Engineer: The target is the FeS assembly SUF system protein: MGDISEDQIMEQLEEVVDPEFDINIVDLGLIYEVTVEGNKVDILMTLTTRGCPFHGIFRDIINEELNKLDGVEEIDIELTFDPHWDPEMMSDEARREFGNIPGRSAF

The starting binder is this nanobody: QVQLQESGGGLVQPGGSLRLSCAASGFTFRKTNMRWYRQAPGEEREFVAFIFWYGGRTNYADSVKGRFTISRDNGKNTLYLQMNSLKPEDTAVYFCVALLPREGESWGQGTQVTVSS

Computed backbone of the complex, before any changes:
């Protein structure tokens, strides 16, 4: 059983796509902190809007993706809105793609 | 205690360059999202650039894309803004900002950049 690193966790989180934006949650800037201690992963994250239910969607998807890694035994996911997310938190690539889709610039 | 100290501002002619620095302490710099904002007299604060804590990912205001480059040196706990092809419209006080989860935004005192012939 190998050691889990923050980089491995972040790489797996890049596979998790926000269905509203069709952009991965890392490029959206939703991941505020990742802490790895042994086999436990603690994630602090936010949401882009109040209309995206976290409990039933992101928690399940994140758990599924992270459990693909050998050595992950415990996953704790916490939401915060401090600071509130804003579009400036998206990567340049993600922000460019978001702005090119009609009707999405309202964020 | 979080501390952010900007430096490197000054007077420069149009077309010139400046590099701003922000020395940071009191938090885990390498794990912290960082921004540059600016504020001209009588104006609201304006976003300039953002750099992620992970992967070197960046975002820029449209008005500075291609001219400004945000970067960080995690070994020196220092944030940078390289400003090239400066215009009079870039005249402002530039602020270093740390985005600290659950604590909010921490702002430096700012450094004045003046672009004038």
């Amino acid at each position: 059983m190998g050691d889990i690193s923050e980089d491995q966790i972040m790489e797996q989180l890049e596979e998790v796509v926000d269905p509203e934006f069709d952009i991965n949650i890392v490029d959206l800037g939703l991941i505020y902190e990742v802490t790895v201690e042994g086999n436990k992963v603690d994630i602090l994250m936010t949401l882009t809007t109040r209309g995206c239910p976290f409990h039933g969607i992101f928690r399940d998807i994140i758990n599924e993706e992270l459990n693909k890694l050998d050595g992950v035994e415990e996953i704790d996911i916490e939401l915060t809105f401090d600071p509130h997310w804003d579009p400036e938190m998206m990567s340049d690539e993600a922000r460019r793609e978001f702005g090119n889709i009609p009707g999405r610039s309202a964020f | 205690q979080v501390q952010l100290q900007e430096s490197g501002g000054g007077l420069v002619q149009p077309g010139g360059s400046l590099r701003l620095s922000c020395a940071a302490s009191g938090f885990t710099f390498r794990k912290t999202n960082m921004r540059w904002y600016r504020q001209a007299p009588g104006e609201e604060r304006e976003f300039v650039a953002f750099i992620f804590w992970y992967g070197g990912r960046t975002n820029y205001a449209d008005s500075v894309k291609g001219r400004f480059t945000i970067s960080r040196d995690n070994g020196k706990n220092t944030l940078y803004l390289q400003m090239n092809s400066l215009k009079p419209e870039d005249t402002a006080v530039y602020f270093c900002v740390a985005l600290l989860p659950r604590e909010g935004e921490s702002w430096g005192q700012g450094t004045q950049v003046t672009v004038s012939s």

How does it sit?

Analyst: All structures and binding outcomes here are computed, not measured. Numbering runs sequentially along each chain, without an antibody scheme. In CDR1, R30 and K31 pair with target E6, and R35 with target D86 and E88. CDR2 lays W53 and Y54 against target M10, while its R57 pairs with target E14 and D27. In CDR3, P101 and R102 rest on the target's strands.

Engineer: Does T32->Y + R102->L make it stick better?

Analyst: No, predicted binding worsens. Binder Y32 gains a hydrogen bond to target E33, but leucine gives up the salt bridge to target E78. Their separate effects are unclear, and the starting design remains the current lead.

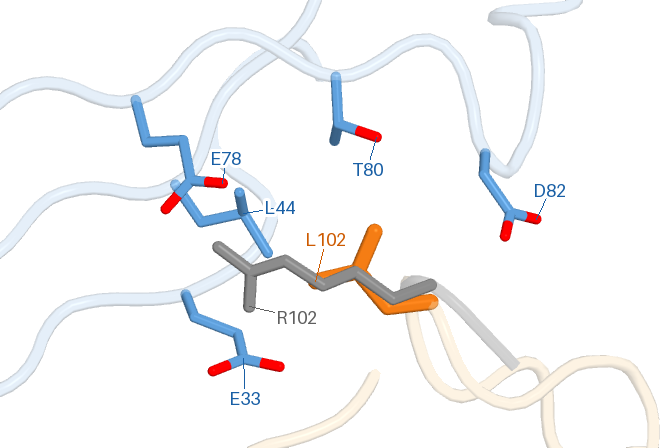
R102->L is shown near target L44 and E78, with the old side chain gray, the new one orange and target residues blue. Each close-up shows one of several predicted models, with close polar atoms joined by dashes; the description keeps to bonds found in a majority of the models.

Engineer: Is Y54->S + G104->M a weaker or stronger partner?

Analyst: Much weaker, the model suggests, with no reliable placement. Serine removes the ring that lay against target D7 and M10, while methionine adds bulk near target D82. Either could be responsible.

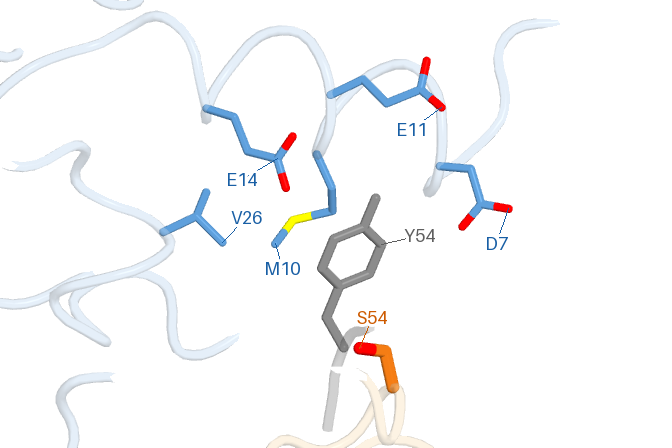
Y54->S is overlaid on the earlier design's pose near target D7 and M10.

Engineer: Tell me if F50->L + P101->S compromises binding.

Analyst: Yes, severely, as modelled. Leucine still meets target M89. Serine hydrogen-bonds to target E33 but loses proline's packing against target Y32 and L44. Binder R30 and W53 also lose polar contacts, suggesting a wider disturbance.

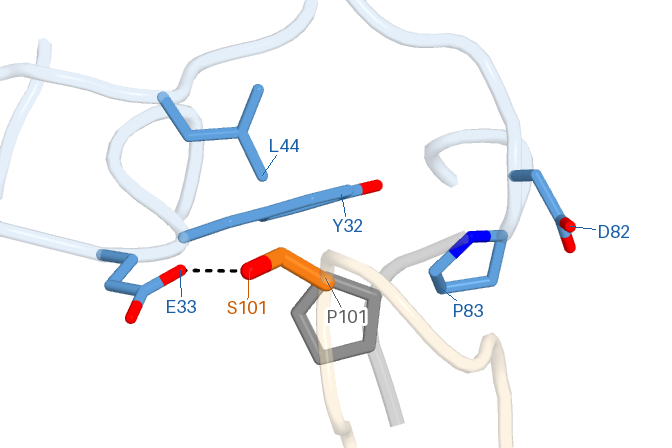
P101->S appears beside target Y32, E33 and L44.

Engineer: Indicate whether N59->L raises, lowers or preserves binding.

Analyst: It sharply lowers predicted binding and leaves the pose uncertain. This CDR2 asparagine hydrogen-bonds to target R95 and the backbone of target E88 and M90. Leucine's side chain cannot, which probably explains the loss.

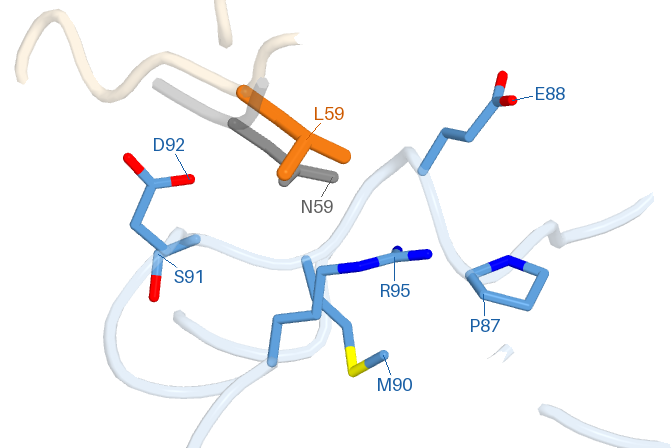
N59->L is shown among target E88, M90 and R95.

Engineer: Does R35->K help the binder stick?

Analyst: Yes, predicted binding improves, making this the current lead. Lysine keeps the salt bridges to target D86 and E88 and adds packing against the latter, so the smaller cation may fit better. Elsewhere, binder R102 gains a bridge to target E33, though binder N59 and P101 lose some contact.

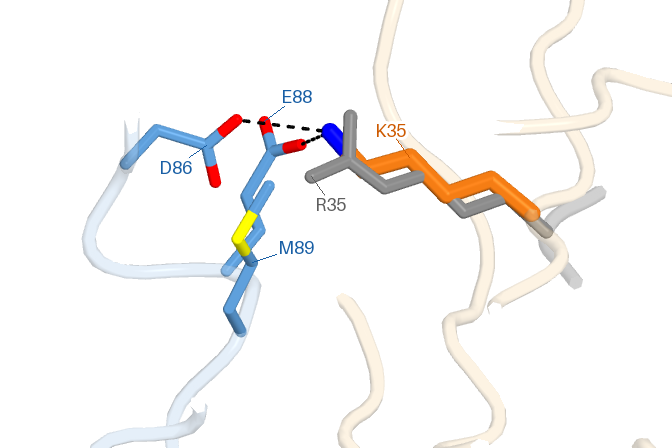
R35->K appears beside target D86 and E88.

Engineer: Is K31->Y + G104->I weaker or stronger?

Analyst: Far weaker in the prediction, without a dependable pose. Tyrosine removes the charge paired with target E6, and isoleucine may crowd the spot where glycine's backbone bonds to target D82. This step cannot separate them.

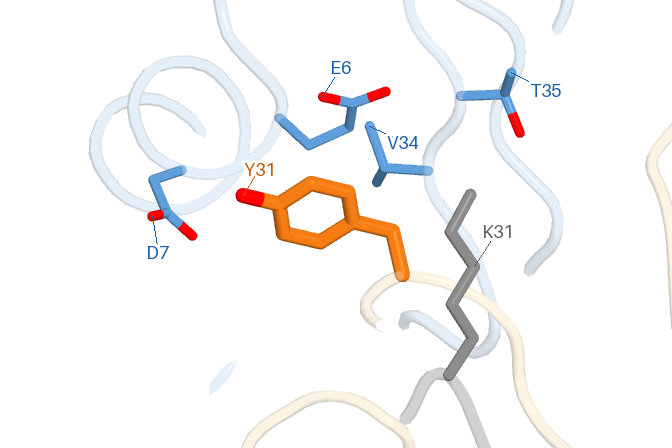
K31->Y is shown near target E6 and V34.

Engineer: Tell me if P101->W + R102->E compromises binding.

Analyst: Yes, predicted binding falls steeply, and no clear pose emerges. Tryptophan may be too large for proline's place against target Y32 and E33. Glutamate puts a negative charge where arginine paired with target E33 and E78, inviting repulsion.

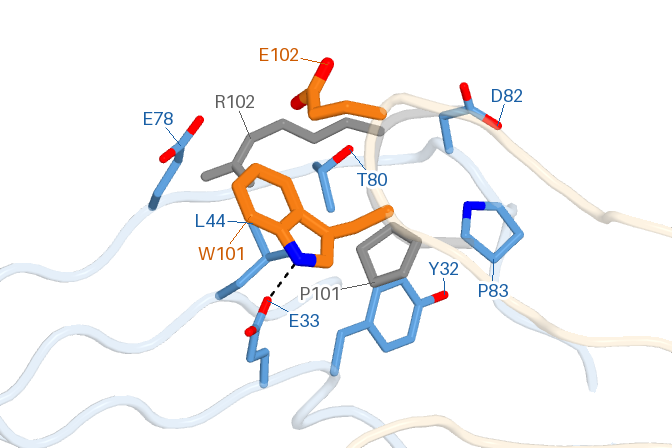
P101->W + R102->E appears with target Y32, E33 and E78.

Engineer: Does N33->R + P101->H raise, lower or preserve binding?

Analyst: It greatly lowers computed binding, leaving the placement unresolved. Binder N33 only grazes target Y32, which binder P101 also contacts. Larger side chains may overcrowd that patch.

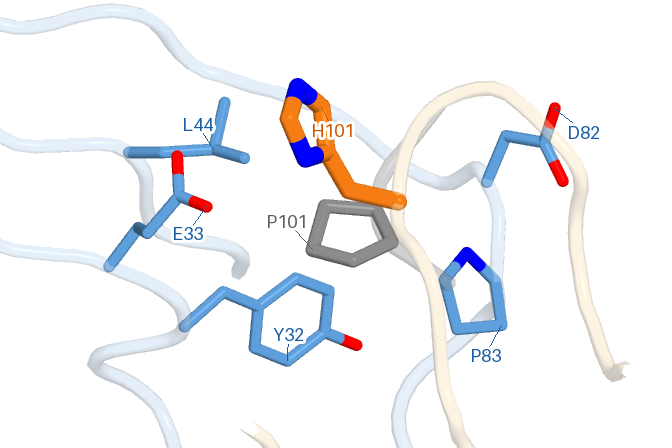
P101->H is shown beside target Y32 and E33.

Engineer: Does R102->L alone make it stick better?

Analyst: No, predicted binding is much worse. Leucine keeps the backbone bond to target D82 and touches target T80, but the salt bridges to target E33 and E78 disappear. This lead seems to depend on that charge pairing.

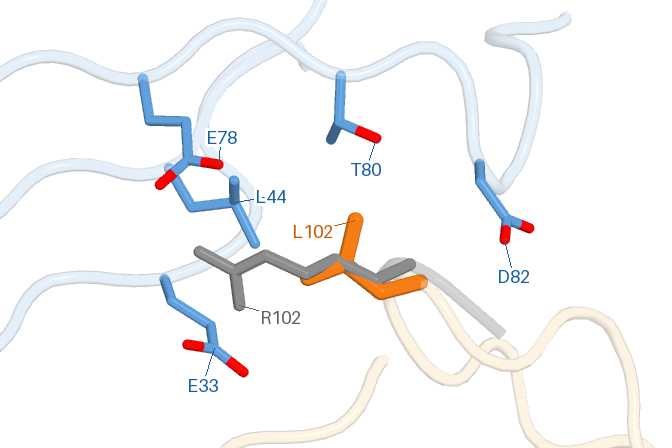
R102->L appears among target E33, E78 and T80.

Engineer: Is T32->Y + F52->Q a weaker or stronger partner?

Analyst: Stronger, by prediction, and it becomes the current lead. Binder Y32 rests on target E33, where threonine had no stable contact. In the preceding lead, F52 lay against target M10, V26 and G29; glutamine instead hydrogen-bonds to the backbone of target V26 and M89. Binder N59 gains backbone bonds too, while K35 loses its bridge to target D86, and R102 its bridge to target E33. Satisfying exposed backbone plausibly helps, though both replacements may contribute.

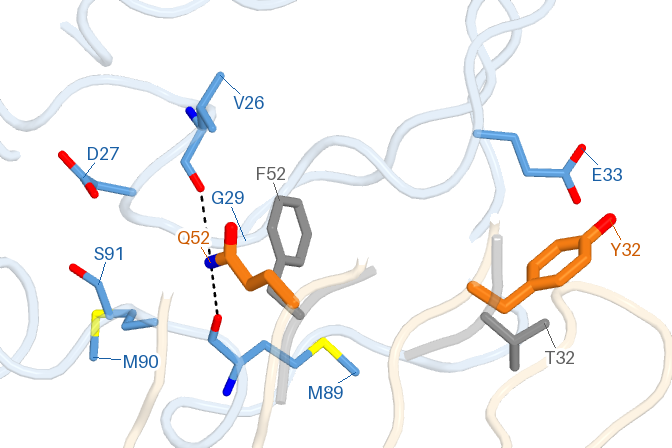
T32->Y + F52->Q is shown with target V26, E33 and M89.

Engineer: Tell me if R102->L compromises binding in this lead.

Analyst: No, predicted binding is about the same, and the lead is unchanged. Contacts with target L44 and E78 go, while the backbone bond to target D82 stays. Arginine may matter less now that it no longer bridges to target E33.

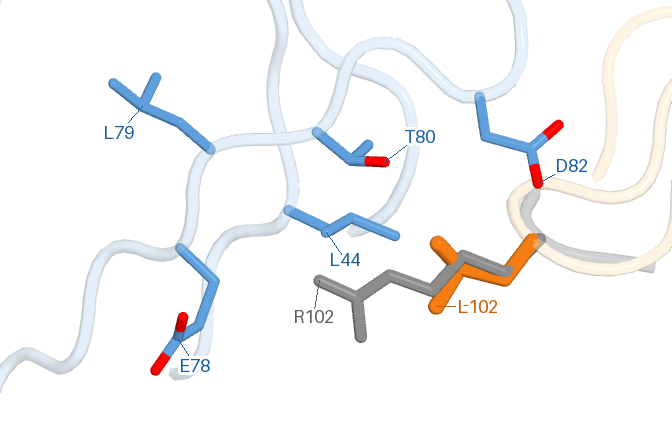
R102->L appears near target L44, E78 and D82.

Engineer: Indicate whether Q52->M raises, lowers or preserves binding.

Analyst: It lowers modelled binding. Methionine nestles against target D27, M90 and S91 but lacks glutamine's hydrogen bonds to the backbone. Packing alone seems a poor substitute here.

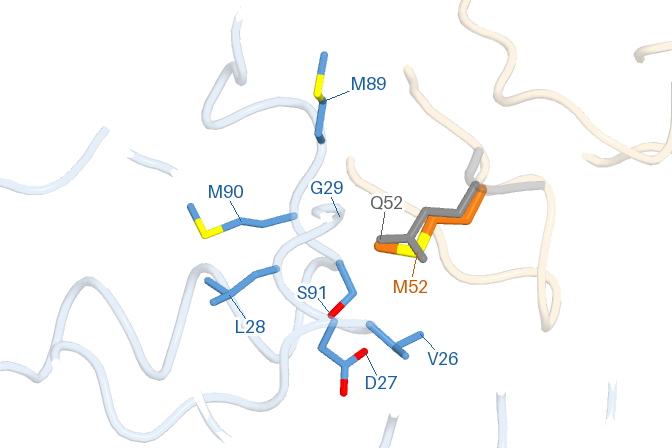
Q52->M is shown among target V26, D27 and M89.

Engineer: Does R102->H make it stick better?

Analyst: No, predicted binding stays roughly level, so arginine remains. Histidine trades the salt bridge with target E78 for packing and a hydrogen bond at target T80, keeping the backbone bond to target D82.

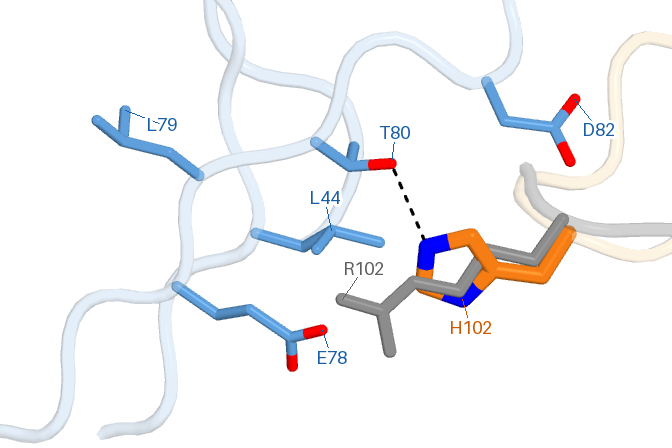
R102->H appears beside target E78, T80 and D82.

Engineer: Is Q52->T + R102->N weaker or stronger?

Analyst: Weaker, the model suggests. Threonine makes no lasting contact, perhaps being too short to reach the target backbone. Asparagine exchanges target E78 for T80. Given this lead's tolerance at binder position 102, losing glutamine is the likelier cause, though it is not isolated.

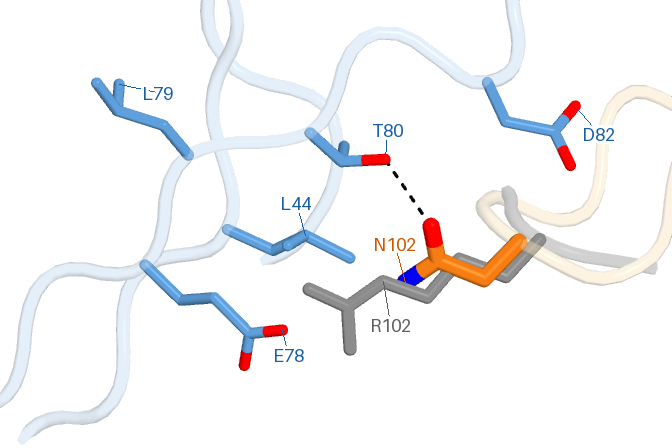
R102->N is shown near target E78 and T80.

Engineer: Tell me if R57->G + R102->S compromises binding.

Analyst: Yes, heavily, in the prediction. Glycine gives up the salt bridges to target E14 and D27 and only brushes target S91. Serine holds none of the contacts with target L44, E78 and D82. Both losses may count.

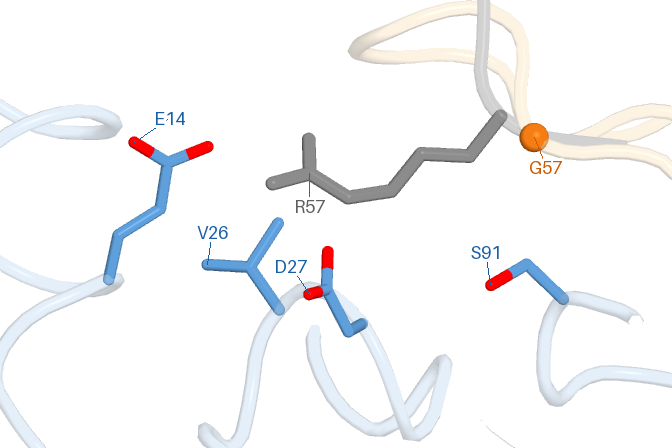
R57->G appears with target E14, D27 and S91.

Engineer: Does Y54->D raise, lower or preserve binding?

Analyst: It lowers predicted binding drastically, with no trustworthy pose. Aspartate removes the ring covering target D7 and M10 and brings negative charge to an acidic helix, probably a double penalty.

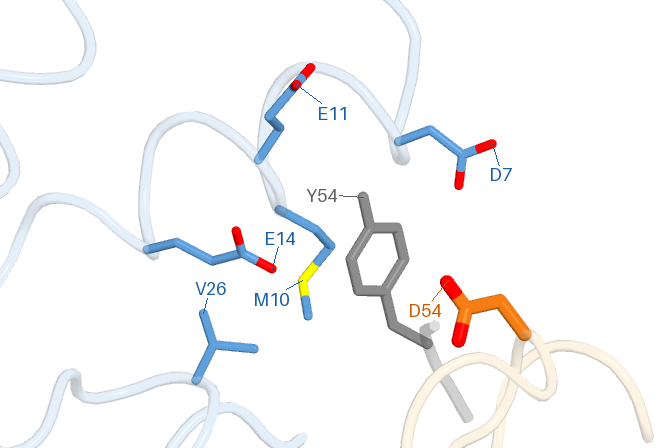
Y54->D is shown beside target D7, M10 and E11.

Engineer: Does N59->D help it stick?

Analyst: No, computed binding is far worse. Aspartate gains a salt bridge to target R95 but sits near the like-charged target D92 and loses the bonds to the backbone of target P87, E88 and M90. Asparagine's ability to donate hydrogen bonds, which leucine also lacks, seems important.

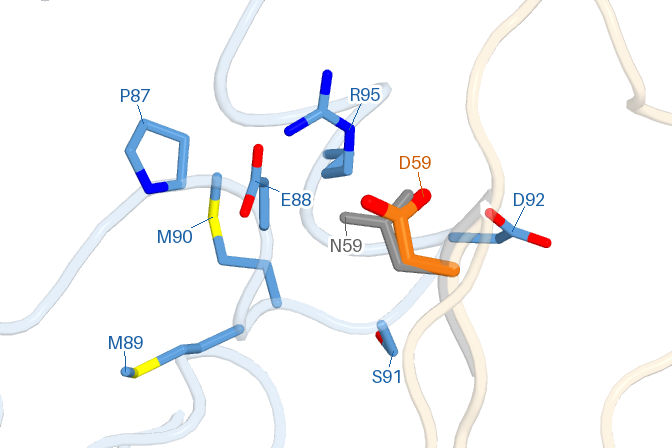
N59->D appears among target E88, D92 and R95.

Engineer: Is R57->T a weaker or stronger partner?

Analyst: Much weaker, as modelled. Threonine still touches target S91 but loses the bridges to target E14 and D27, and binder Y54 and N59 shed contacts too. Arginine's reach and charge both appear useful.

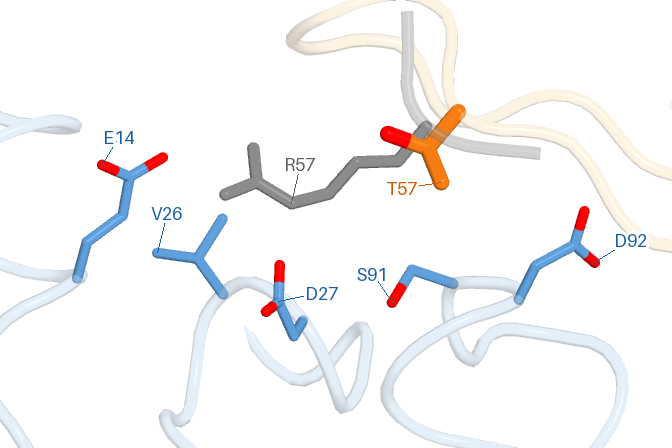
R57->T is shown with target E14, D27 and S91.

Engineer: Tell me if Y32->R on the binder compromises binding.

Analyst: No, predicted binding is essentially intact, and the lead keeps tyrosine. Packing against target E33 becomes a salt bridge to it, while binder W53 gains packing nearby, apparently an even trade.

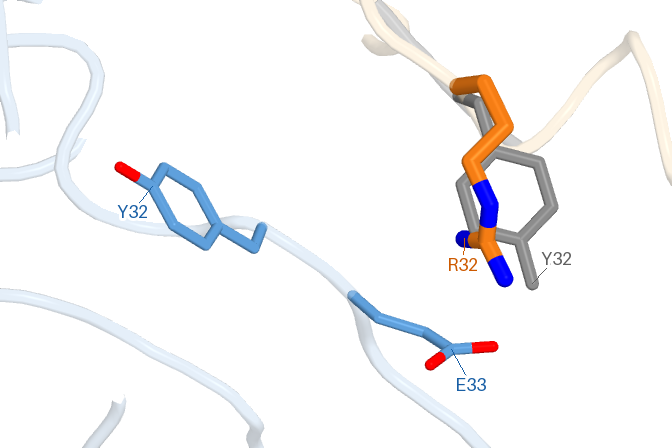
Binder Y32->R appears beside target Y32 and E33.

Engineer: Which design comes out best?

Analyst: The one carrying T32->Y + R35->K + F52->Q, predicted to bind far better than the start, with a confidently modelled interface: QVQLQESGGGLVQPGGSLRLSCAASGFTFRKYNMKWYRQAPGEEREFVAFIQWYGGRTNYADSVKGRFTISRDNGKNTLYLQMNSLKPEDTAVYFCVALLPREGESWGQGTQVTVSS

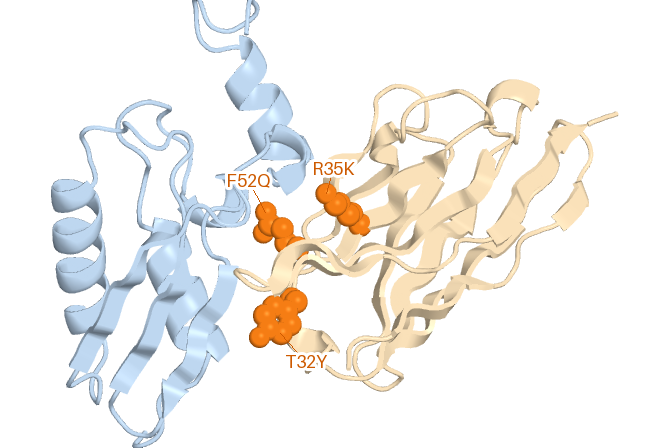
The whole complex shows the target in pale blue and the binder in pale orange, with side chains changed from the start as orange spheres.

Engineer: What does this target want from a binder?

Analyst: The predictions favor positive side chains facing its acidic patches and neutral amides facing its exposed backbone. That means binder R57 for target E14 and D27, binder K35 for target E88, and binder Q52 and N59 for the backbone around target V26 and P87 to M90. They also favor an aromatic ring at binder position 54, alongside W53, over target M10.

On the binder, position 32 accepts tyrosine or arginine, and 102 tolerates leucine or histidine once Y32 and Q52 are present. Keeping binder K31, P101 and G104 looks prudent, although their replacements only come paired with others. The predictions argue against acids at 54 or 59, hydrophobic substitutes for the amides, and a short side chain at 57.